Substitutions in a minibinder against a cytosolic protein from Capnocytophaga canimorsus

The target is a cytosolic protein from Capnocytophaga canimorsus, possibly a single domain of it: MVHNGYKDAVDDVNSGKTPLEGYEGHKVGNNTRKSNYGEMNTDLKMESITEIDGKPASLTALHEKITDIDTPIKQGIDHIYQNATPPPKYVIVESKYGSSTLNPKTKDGPQMSDDWIKGNNRLDKIVGKEKALEIKEVLDNGEVDRVLSKINTNGNVT

Starting binder: MVLKIKSFTPTRMILGNGKFNTQYMYIVVDLETGDEYAVYIAYDENGEVVYAHVIRLRRRRRRRRR

This is the structural model for those sequences.
């Protein structure tokens, strides 16, 4: 593992050994790295859980995982997981680093609302048209959990 | 002050121990002033409030007229 190379940042985050400020070349207040750090740690957390509400859960990402701490920020949904042992069938997750929270006023309504999730082709862009239709169909009947994951400076969910 | 809830968004919050709290984000308007607020209230799995947070949203009157 080499801290002076960006391609090695995924190994650092996956190992849980390096807090965000430990990466060579980053600066306090770098929003791209903060966002990517939060998303990487969220994937680790969500794929590690074995239960939701006392019921078995086994989550697999349907989205492309972040592998570079400097990945350009994309707008839209951060994470969608498929659950091998419903309920729920799907879990949509937003990652927030530090004290940030859900945006109460987007052009498509509050972040994580039905209108926001279904709007602006957000689902189509992250999972493709066919899967997006399936998820939209089950969104209204409660088969999709909506999760906020807040990641602290050490990569832990708070 | 006469507050009305315009909408709310329920979201689960994943915790370090693998359990979840439930957070509601309410959009609230003061019918006397037109001011809007985002009110976040989080509940643990027993239904007890674990935090509440309020932020004032941008002023509508100035934006709408310009």
């Amino acid at each position: 593992m080499v801290h002076n190379g960006y391609k090695d940042a995924v190994d650092d985050v996956n190992s849980g050994k390096t807090p965000l400020e430990g990466y060579e070349g980053h600066k306090v207040g770098n929003n791209t790295r903060k966002s990517n750090y939060g998303e990487m740690n969220t994937d680790l957390k969500m794929e590690s859980i074995t239960e939701i509400d006392g019921k078995p859960a086994s989550l697999t990402a349907l989205h492309e995982k972040i592998t570079d701490i400097d990945t350009p920020i994309k707008q839209g949904i951060d994470h969608i997981y498929q659950n091998a042992t419903p309920p729920p069938k799907y879990v949509i997750v937003e990652s927030k680093y530090g004290s940030s929270t859900l945006n109460p006023k987007t052009k498509d309504g509050p972040q994580m609302s039905d209108d926001w999730i279904k709007g602006n082709n957000r689902l189509d862009k992250i999972v493709g048209k066919e899967k997006a239709l399936e998820i939209k169909e089950v969104l209204d009947n409660g088969e999709v959990d909506r999760v906020l994951s807040k990641i602290n400076t050490n990569g832990n969910v708070t | 002050m006469v507050l009305k809830i315009k909408s709310f968004t329920p979201t689960r919050m994943i915790l370090g121990n693998g359990k979840f709290n439930t957070q509601y984000m309410y959009i609230v308007v003061d019918l006397e002033t037109g001011d809007e607020y985002a009110v976040y209230i989080a509940y643990d799995e027993n239904g007890e409030v674990v935090y509440a947070h309020v932020i004032r949203l941008r002023r509508r009157r100035r934006r709408r007229r310009r």

Every structure and binding outcome described here is computed, not measured.

Round 1 makes the binder substitutions T11->W and R12->Q, and predicted affinity falls sharply. In the starting binder's first strand, T11 rests against target L102, V147 and L148, while R12 forms salt bridges with target D53 and D145. The variant has no reliable bound model. Tryptophan may be too bulky and glutamine lacks the charge, but the two effects cannot be separated.

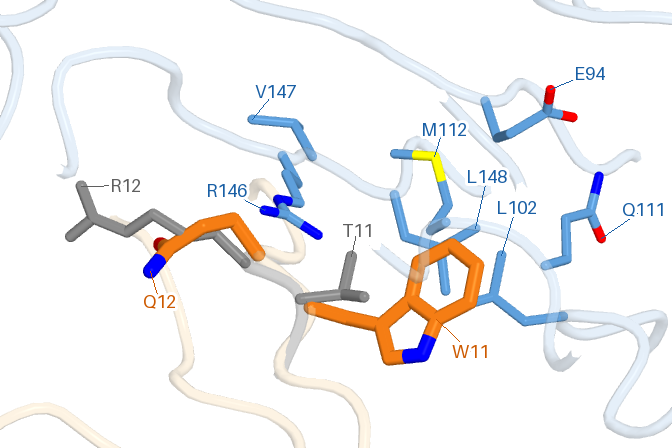
T11->W and R12->Q overlaid on the starting pose, with old side chains gray, new ones orange and target residues, including L102, V147 and L148, blue. In every panel, a dashed line is a polar contact in that particular model; the discussion ignores those that don't recur across predictions.

With T9->V and R12->K, the round 2 variant is predicted to bind better. Valine replaces a hydroxyl with a methyl, keeps the contact with target M112 and adds S113. Lysine preserves the salt bridges to target D53 and D145 and the backbone hydrogen bonds to R146 and L148. Binder T11 meanwhile trades target L102 and V147 for R146. Either substitution could account for the gain, and this variant becomes the parent.

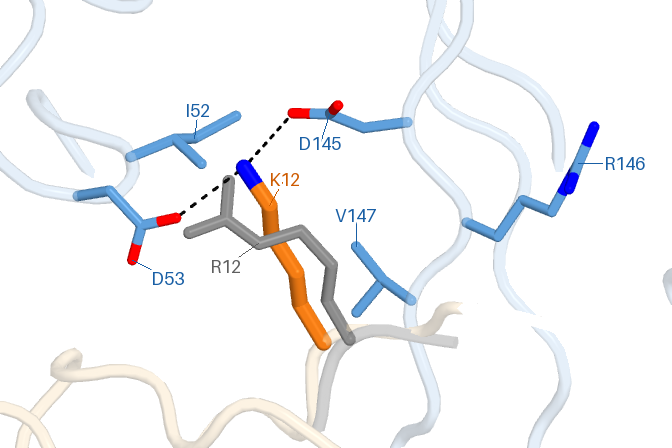
R12->K beside target D53, D145 and R146.

Round 3 combines K12->I, M13->F and L15->N, and predicted affinity falls far below the parent's. Isoleucine cannot pair with target D53 and D145, a plausible cause, and phenylalanine puts a rigid ring where methionine lay against target L148. Binder L15 only grazes the target. The new contacts are too uncertain to read.

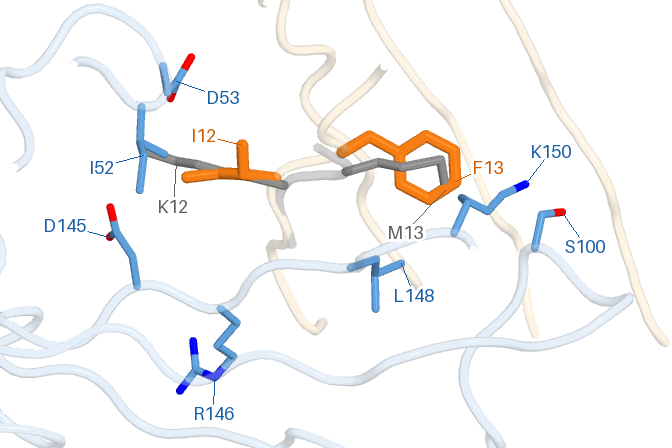
K12->I and M13->F near target D53, D145 and L148.

In round 4, V9->L, F20->I, Q23->E and Y40->F give a design predicted to bind much worse. The parent's F20, in the second strand, covers a hydrophobic patch of target I49, I52 and V147 that isoleucine may fill poorly. Phenylalanine at binder position 40 lacks the hydroxyl that bonds to the backbone of target L102. With no dependable model of the variant complex, both explanations remain inferences.

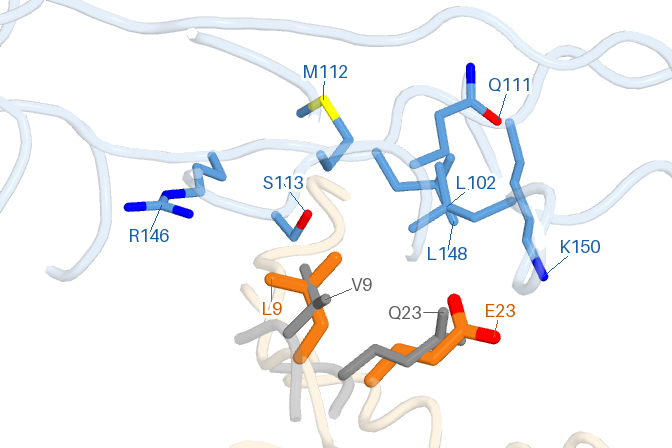
V9->L and Q23->E with target M112, S113 and L148.

Round 5 introduces V9->Y, P10->L, K12->R and F20->L, with a large fall in predicted affinity. The binder is no longer placed convincingly. Arginine made both salt bridges in the starting design, so likelier causes include the bulky tyrosine beside target M112 and the loss of the ring over target I49, I52 and V147.

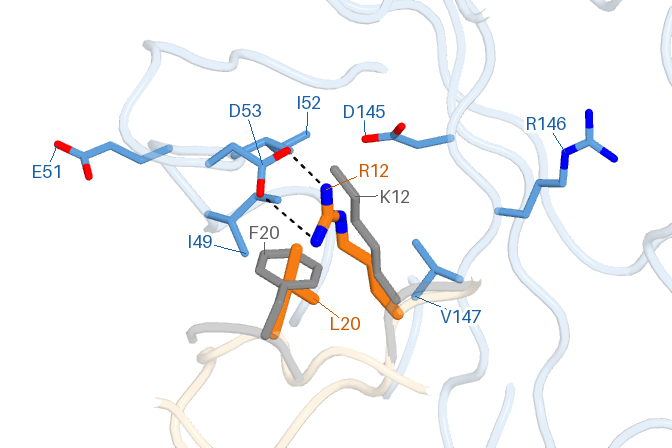
K12->R and F20->L near target I49, I52, D53 and D145.

After K12->L, I14->A and R58->H in round 6, the binder is predicted to bind far worse. The parent's I14 lies among target K45, M46, V147 and S149, a space alanine would leave largely empty, and leucine removes the charge facing target D53 and D145. Either loss might explain why no clear binding mode emerges.

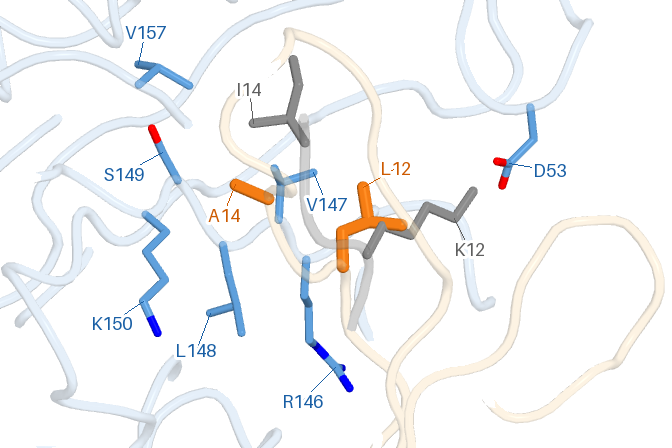
K12->L and I14->A overlaid on the parent's pose, with target D53, V147 and S149.

Round 7 tests I14->V, L15->M and E36->R, and predicted affinity falls steeply. Valine shortens the side chain reaching toward target M46, while arginine in the third strand brings a positive charge near target K105. Looser packing and repulsion are both plausible, though the variant's position is unresolved.

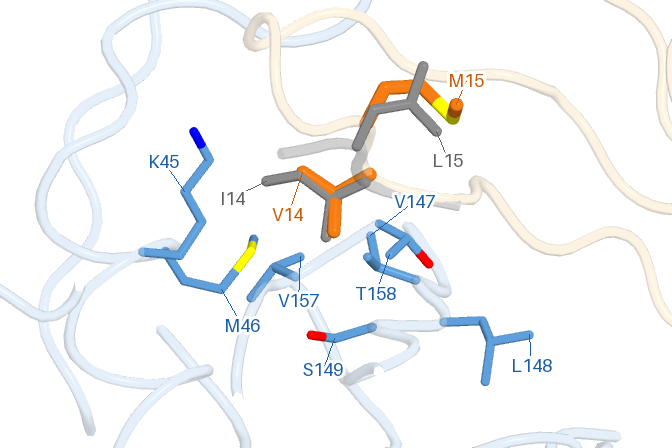
I14->V and L15->M near target K45, M46 and V157.

The round 8 variant carries K12->L, L15->Q, F20->L and L57->Y and is predicted to bind much worse. It gives up both the salt-bridging lysine and the aromatic ring, and enlarges a loop residue that leans on target P104. No trustworthy complex is available to distinguish these effects.

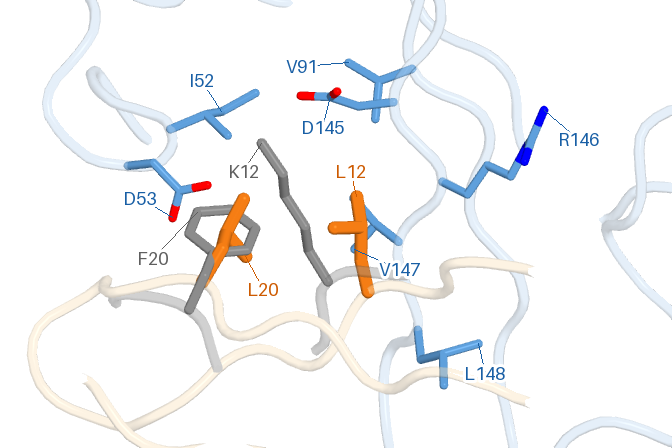
K12->L and F20->L overlaid on the parent's pose, with target I52, D53, D145 and V147.

Round 9 makes P10->N, Q23->V and A38->V, and predicted affinity again falls a long way. Binder P10 and Q23 only skim the target, whereas A38 sits directly against target P104, where a branched side chain may not fit. Replacing proline could also alter the first strand's shape. The variant's own contacts cannot be assigned.

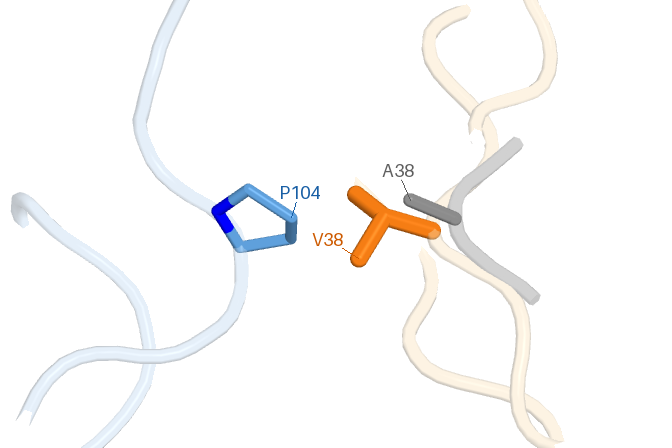
A38->V overlaid on the parent's pose, beside target P104.

A38->L and Y40->A, in round 10, produce a large fall in predicted affinity. Both lie in the third strand. Leucine may crowd target P104, and alanine cannot reproduce tyrosine's contact with target T101 or its hydrogen bond to the L102 backbone. The modelled arrangement is too doubtful to confirm either idea.

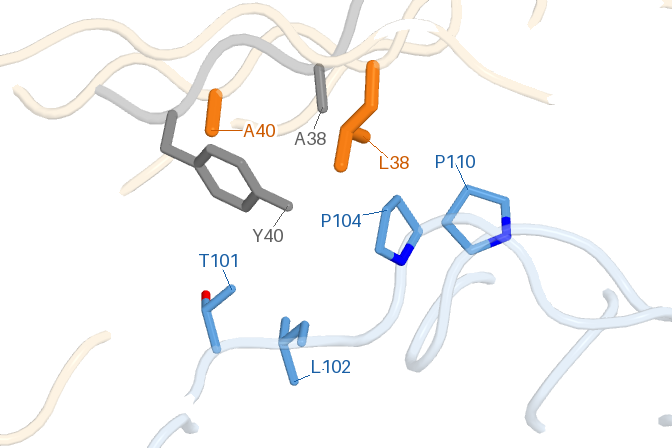
A38->L and Y40->A with target T101, L102 and P104.

Round 11 brings K12->R, L15->H and I27->M, and the design is predicted to bind far worse. The charge at binder position 12 survives and L15 is peripheral, while I27 in the parent nestles against target P104 and P110. Flexible methionine may suit those prolines less well, but the contacts do not clearly explain the loss of a defined binding mode.

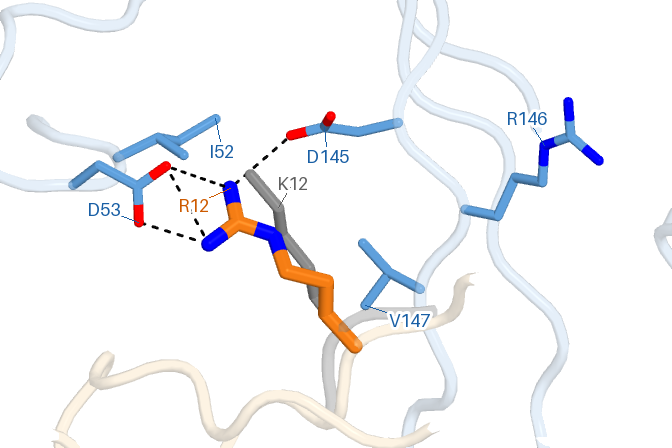
K12->R near target I52, D53 and D145.

With V9->I, K12->R, I14->V and L15->Y in round 12, predicted affinity falls sharply. All lie in the first strand, and no credible complex results. Valine at binder position 14 recurs from round 7 and may be too short for the site by target M46, although neither round isolates it.

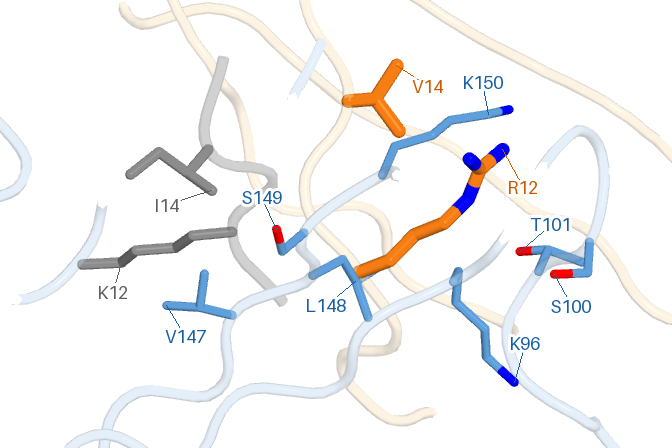
K12->R and I14->V overlaid on the parent's pose, with target V147, L148 and S149.

Round 13 substitutes P10->N, F20->M and R58->Q, giving a variant predicted to bind much worse. Its placement is uncertain. Of the residues replaced, only F20 makes substantial contact, which suggests that target I49, I52 and V147 prefer a broad, rigid ring to a flexible hydrophobic chain.

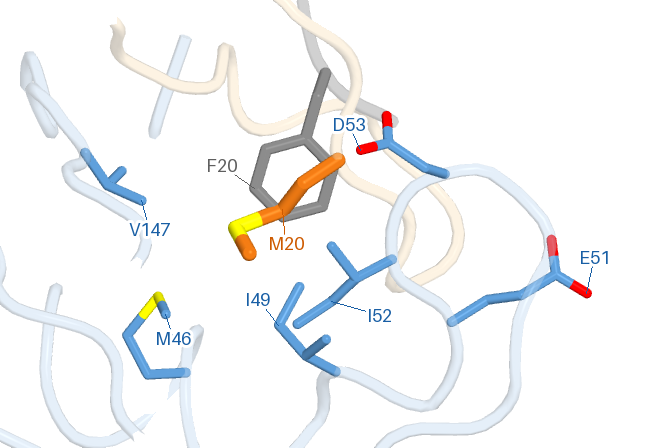
F20->M beside target I49, I52 and V147.

In round 14, F20->L, Q23->K, I55->Y and R58->I send predicted affinity far below the parent's. Again F20 is the only close contact replaced, and again the complex is poorly defined. This strengthens the case for the ring without excluding harm from the peripheral changes.

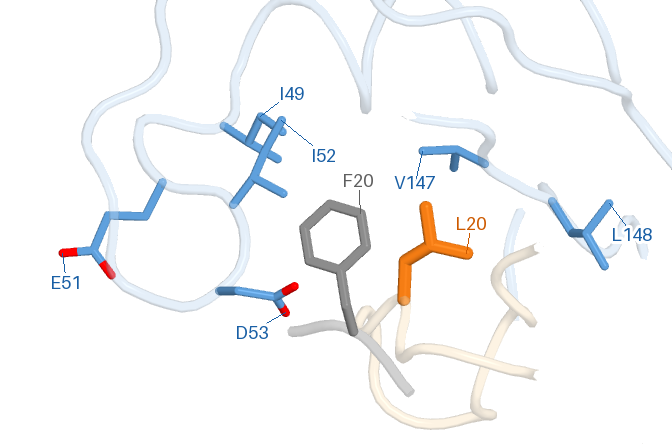
F20->L overlaid on the parent's pose, with target I49, I52 and V147.

Round 15 pairs I14->N with L15->A, and the binder is predicted to bind far worse. Asparagine puts a polar amide where isoleucine met target M46 and V147, and burying it without hydrogen-bond partners is probably costly. No reliable bound structure is obtained, and the round 2 design remains the parent.

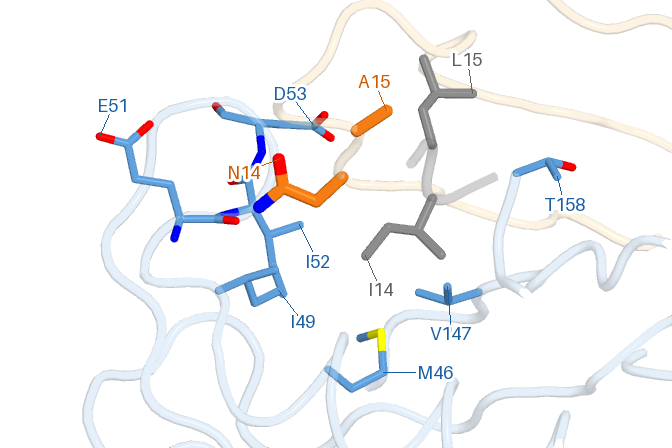
I14->N and L15->A overlaid on the parent's pose, with target M46, V147 and T158.

Round 16 combines M13->L, I14->L, L15->M and Y40->R, and predicted affinity rises. Binder L13 still lies against target L148. Binder L14 keeps the backbone hydrogen bond to target L148 and contacts with K45, M46 and S149, exchanging V147 for V157, while binder M15 stays marginal. The new arginine loses tyrosine's contact with target T101 but still bonds to the L102 backbone, suggesting that a long hydrogen-bond donor suffices there. Elsewhere, binder V9 reaches target P110, binder E36 forms a salt bridge with target K105, and binder M25 leaves target L102. No single substitution can be credited, and all four pass into the new parent.

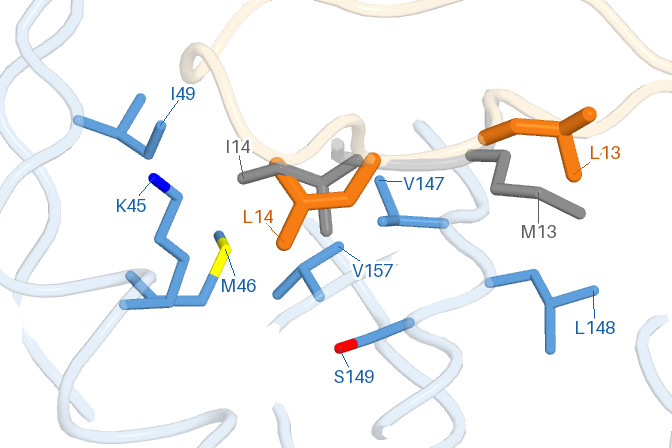
M13->L and I14->L with target M46, L148, S149 and V157.

P10->E and I55->K, in round 17, leave predicted affinity essentially unchanged. Glutamate only brushes target R146, as proline did, and binder position 55 has no lasting contact before or after. Binder M25 regains target L102 and binder R40 meets target T101, but binder R60 approaches the like-charged target K105, perhaps offsetting those gains. The parent is retained.

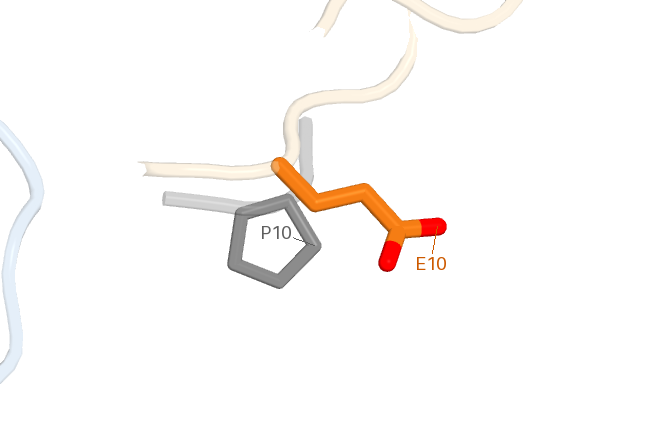
P10->E, with no target residue close enough to be drawn.

Round 18 introduces P10->K, T11->V and G16->P, and the variant is predicted to bind better. Valine settles against target L102 and R146, which threonine only grazed in the parent. In the loop after the first strand, proline contacts target V157 in place of glycine's backbone hydrogen bond to target K45. Binder K10 remains peripheral. Binder M25 recovers target L102, while binder K12 and L14 lose target I52 and K45, respectively. Added nonpolar contact is a plausible source of the gain, and all three substitutions are carried forward.

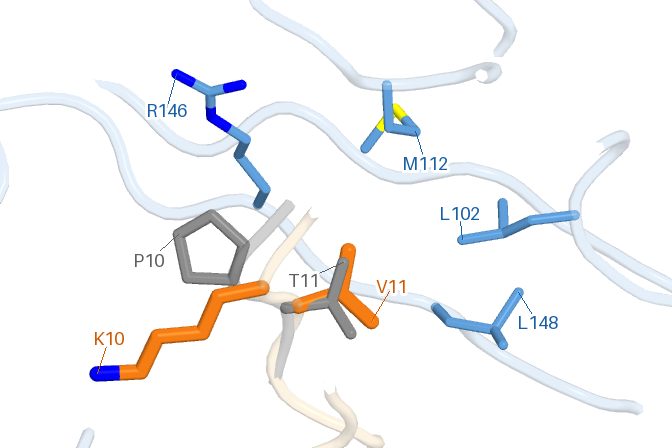
P10->K and T11->V near target L102, R146 and L148.

In round 19, V9->S, L13->N, E36->D and L57->A cause a steep fall in predicted affinity. Serine loses valine's contacts with target P110 and M112 and scarcely reaches S113, and asparagine only skims target L148. The shorter aspartate loses the salt bridge to target K105, and alanine touches K105 instead of P104. Binder V11 and M25 also lose target L102 and P104, respectively. New contacts with target K45 and V91 apparently do not compensate, and the parent stands.

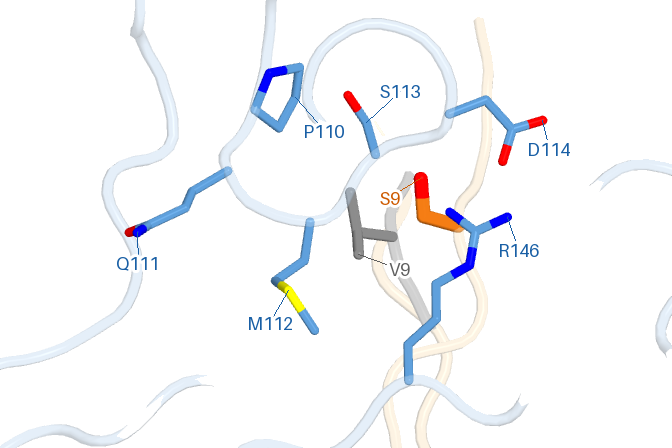
V9->S beside target P110, M112 and S113.

The best design is that of round 18, predicted to bind far better than the starting binder, with a confidently modelled interface. It carries T9->V, P10->K, T11->V, R12->K, M13->L, I14->L, L15->M, G16->P and Y40->R.

Final binder: MVLKIKSFVKVKLLMPNGKFNTQYMYIVVDLETGDEYAVRIAYDENGEVVYAHVIRLRRRRRRRRR

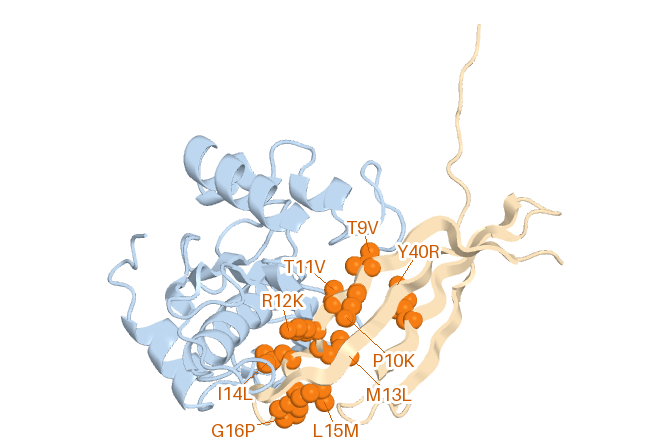
The final complex, with the target pale blue, the binder pale orange and side chains that differ from the start as orange spheres.

The predictions favor a binder whose first strand pairs, through the backbone of positions 12 and 14, with target R146 and L148. Along that strand they favor valine at 9 and 11, a positive charge at 12 facing target D53 and D145, and leucine-sized hydrophobic residues at 13 and 14, followed by proline at 16 against target V157. They also favor binder F20 over target I49, I52 and V147, and nonpolar binder M25, I27, A38 and L57 around target P104. Glutamate at binder position 36 reaches target K105, and a long hydrogen-bond donor at 40 reaches the backbone of target L102. Binder positions 10, 15 and 55 make little direct contact.

Because every round changes several residues, the features to avoid are inferred from combinations. Much lower predicted affinity accompanies a neutral residue at binder position 12, a short or polar one at 14, loss of the ring at 20, a shortened or reversed charge at 36, added bulk at 38, loss of the donor at 40, tryptophan at 11, and small polar residues at 9 and 13 together.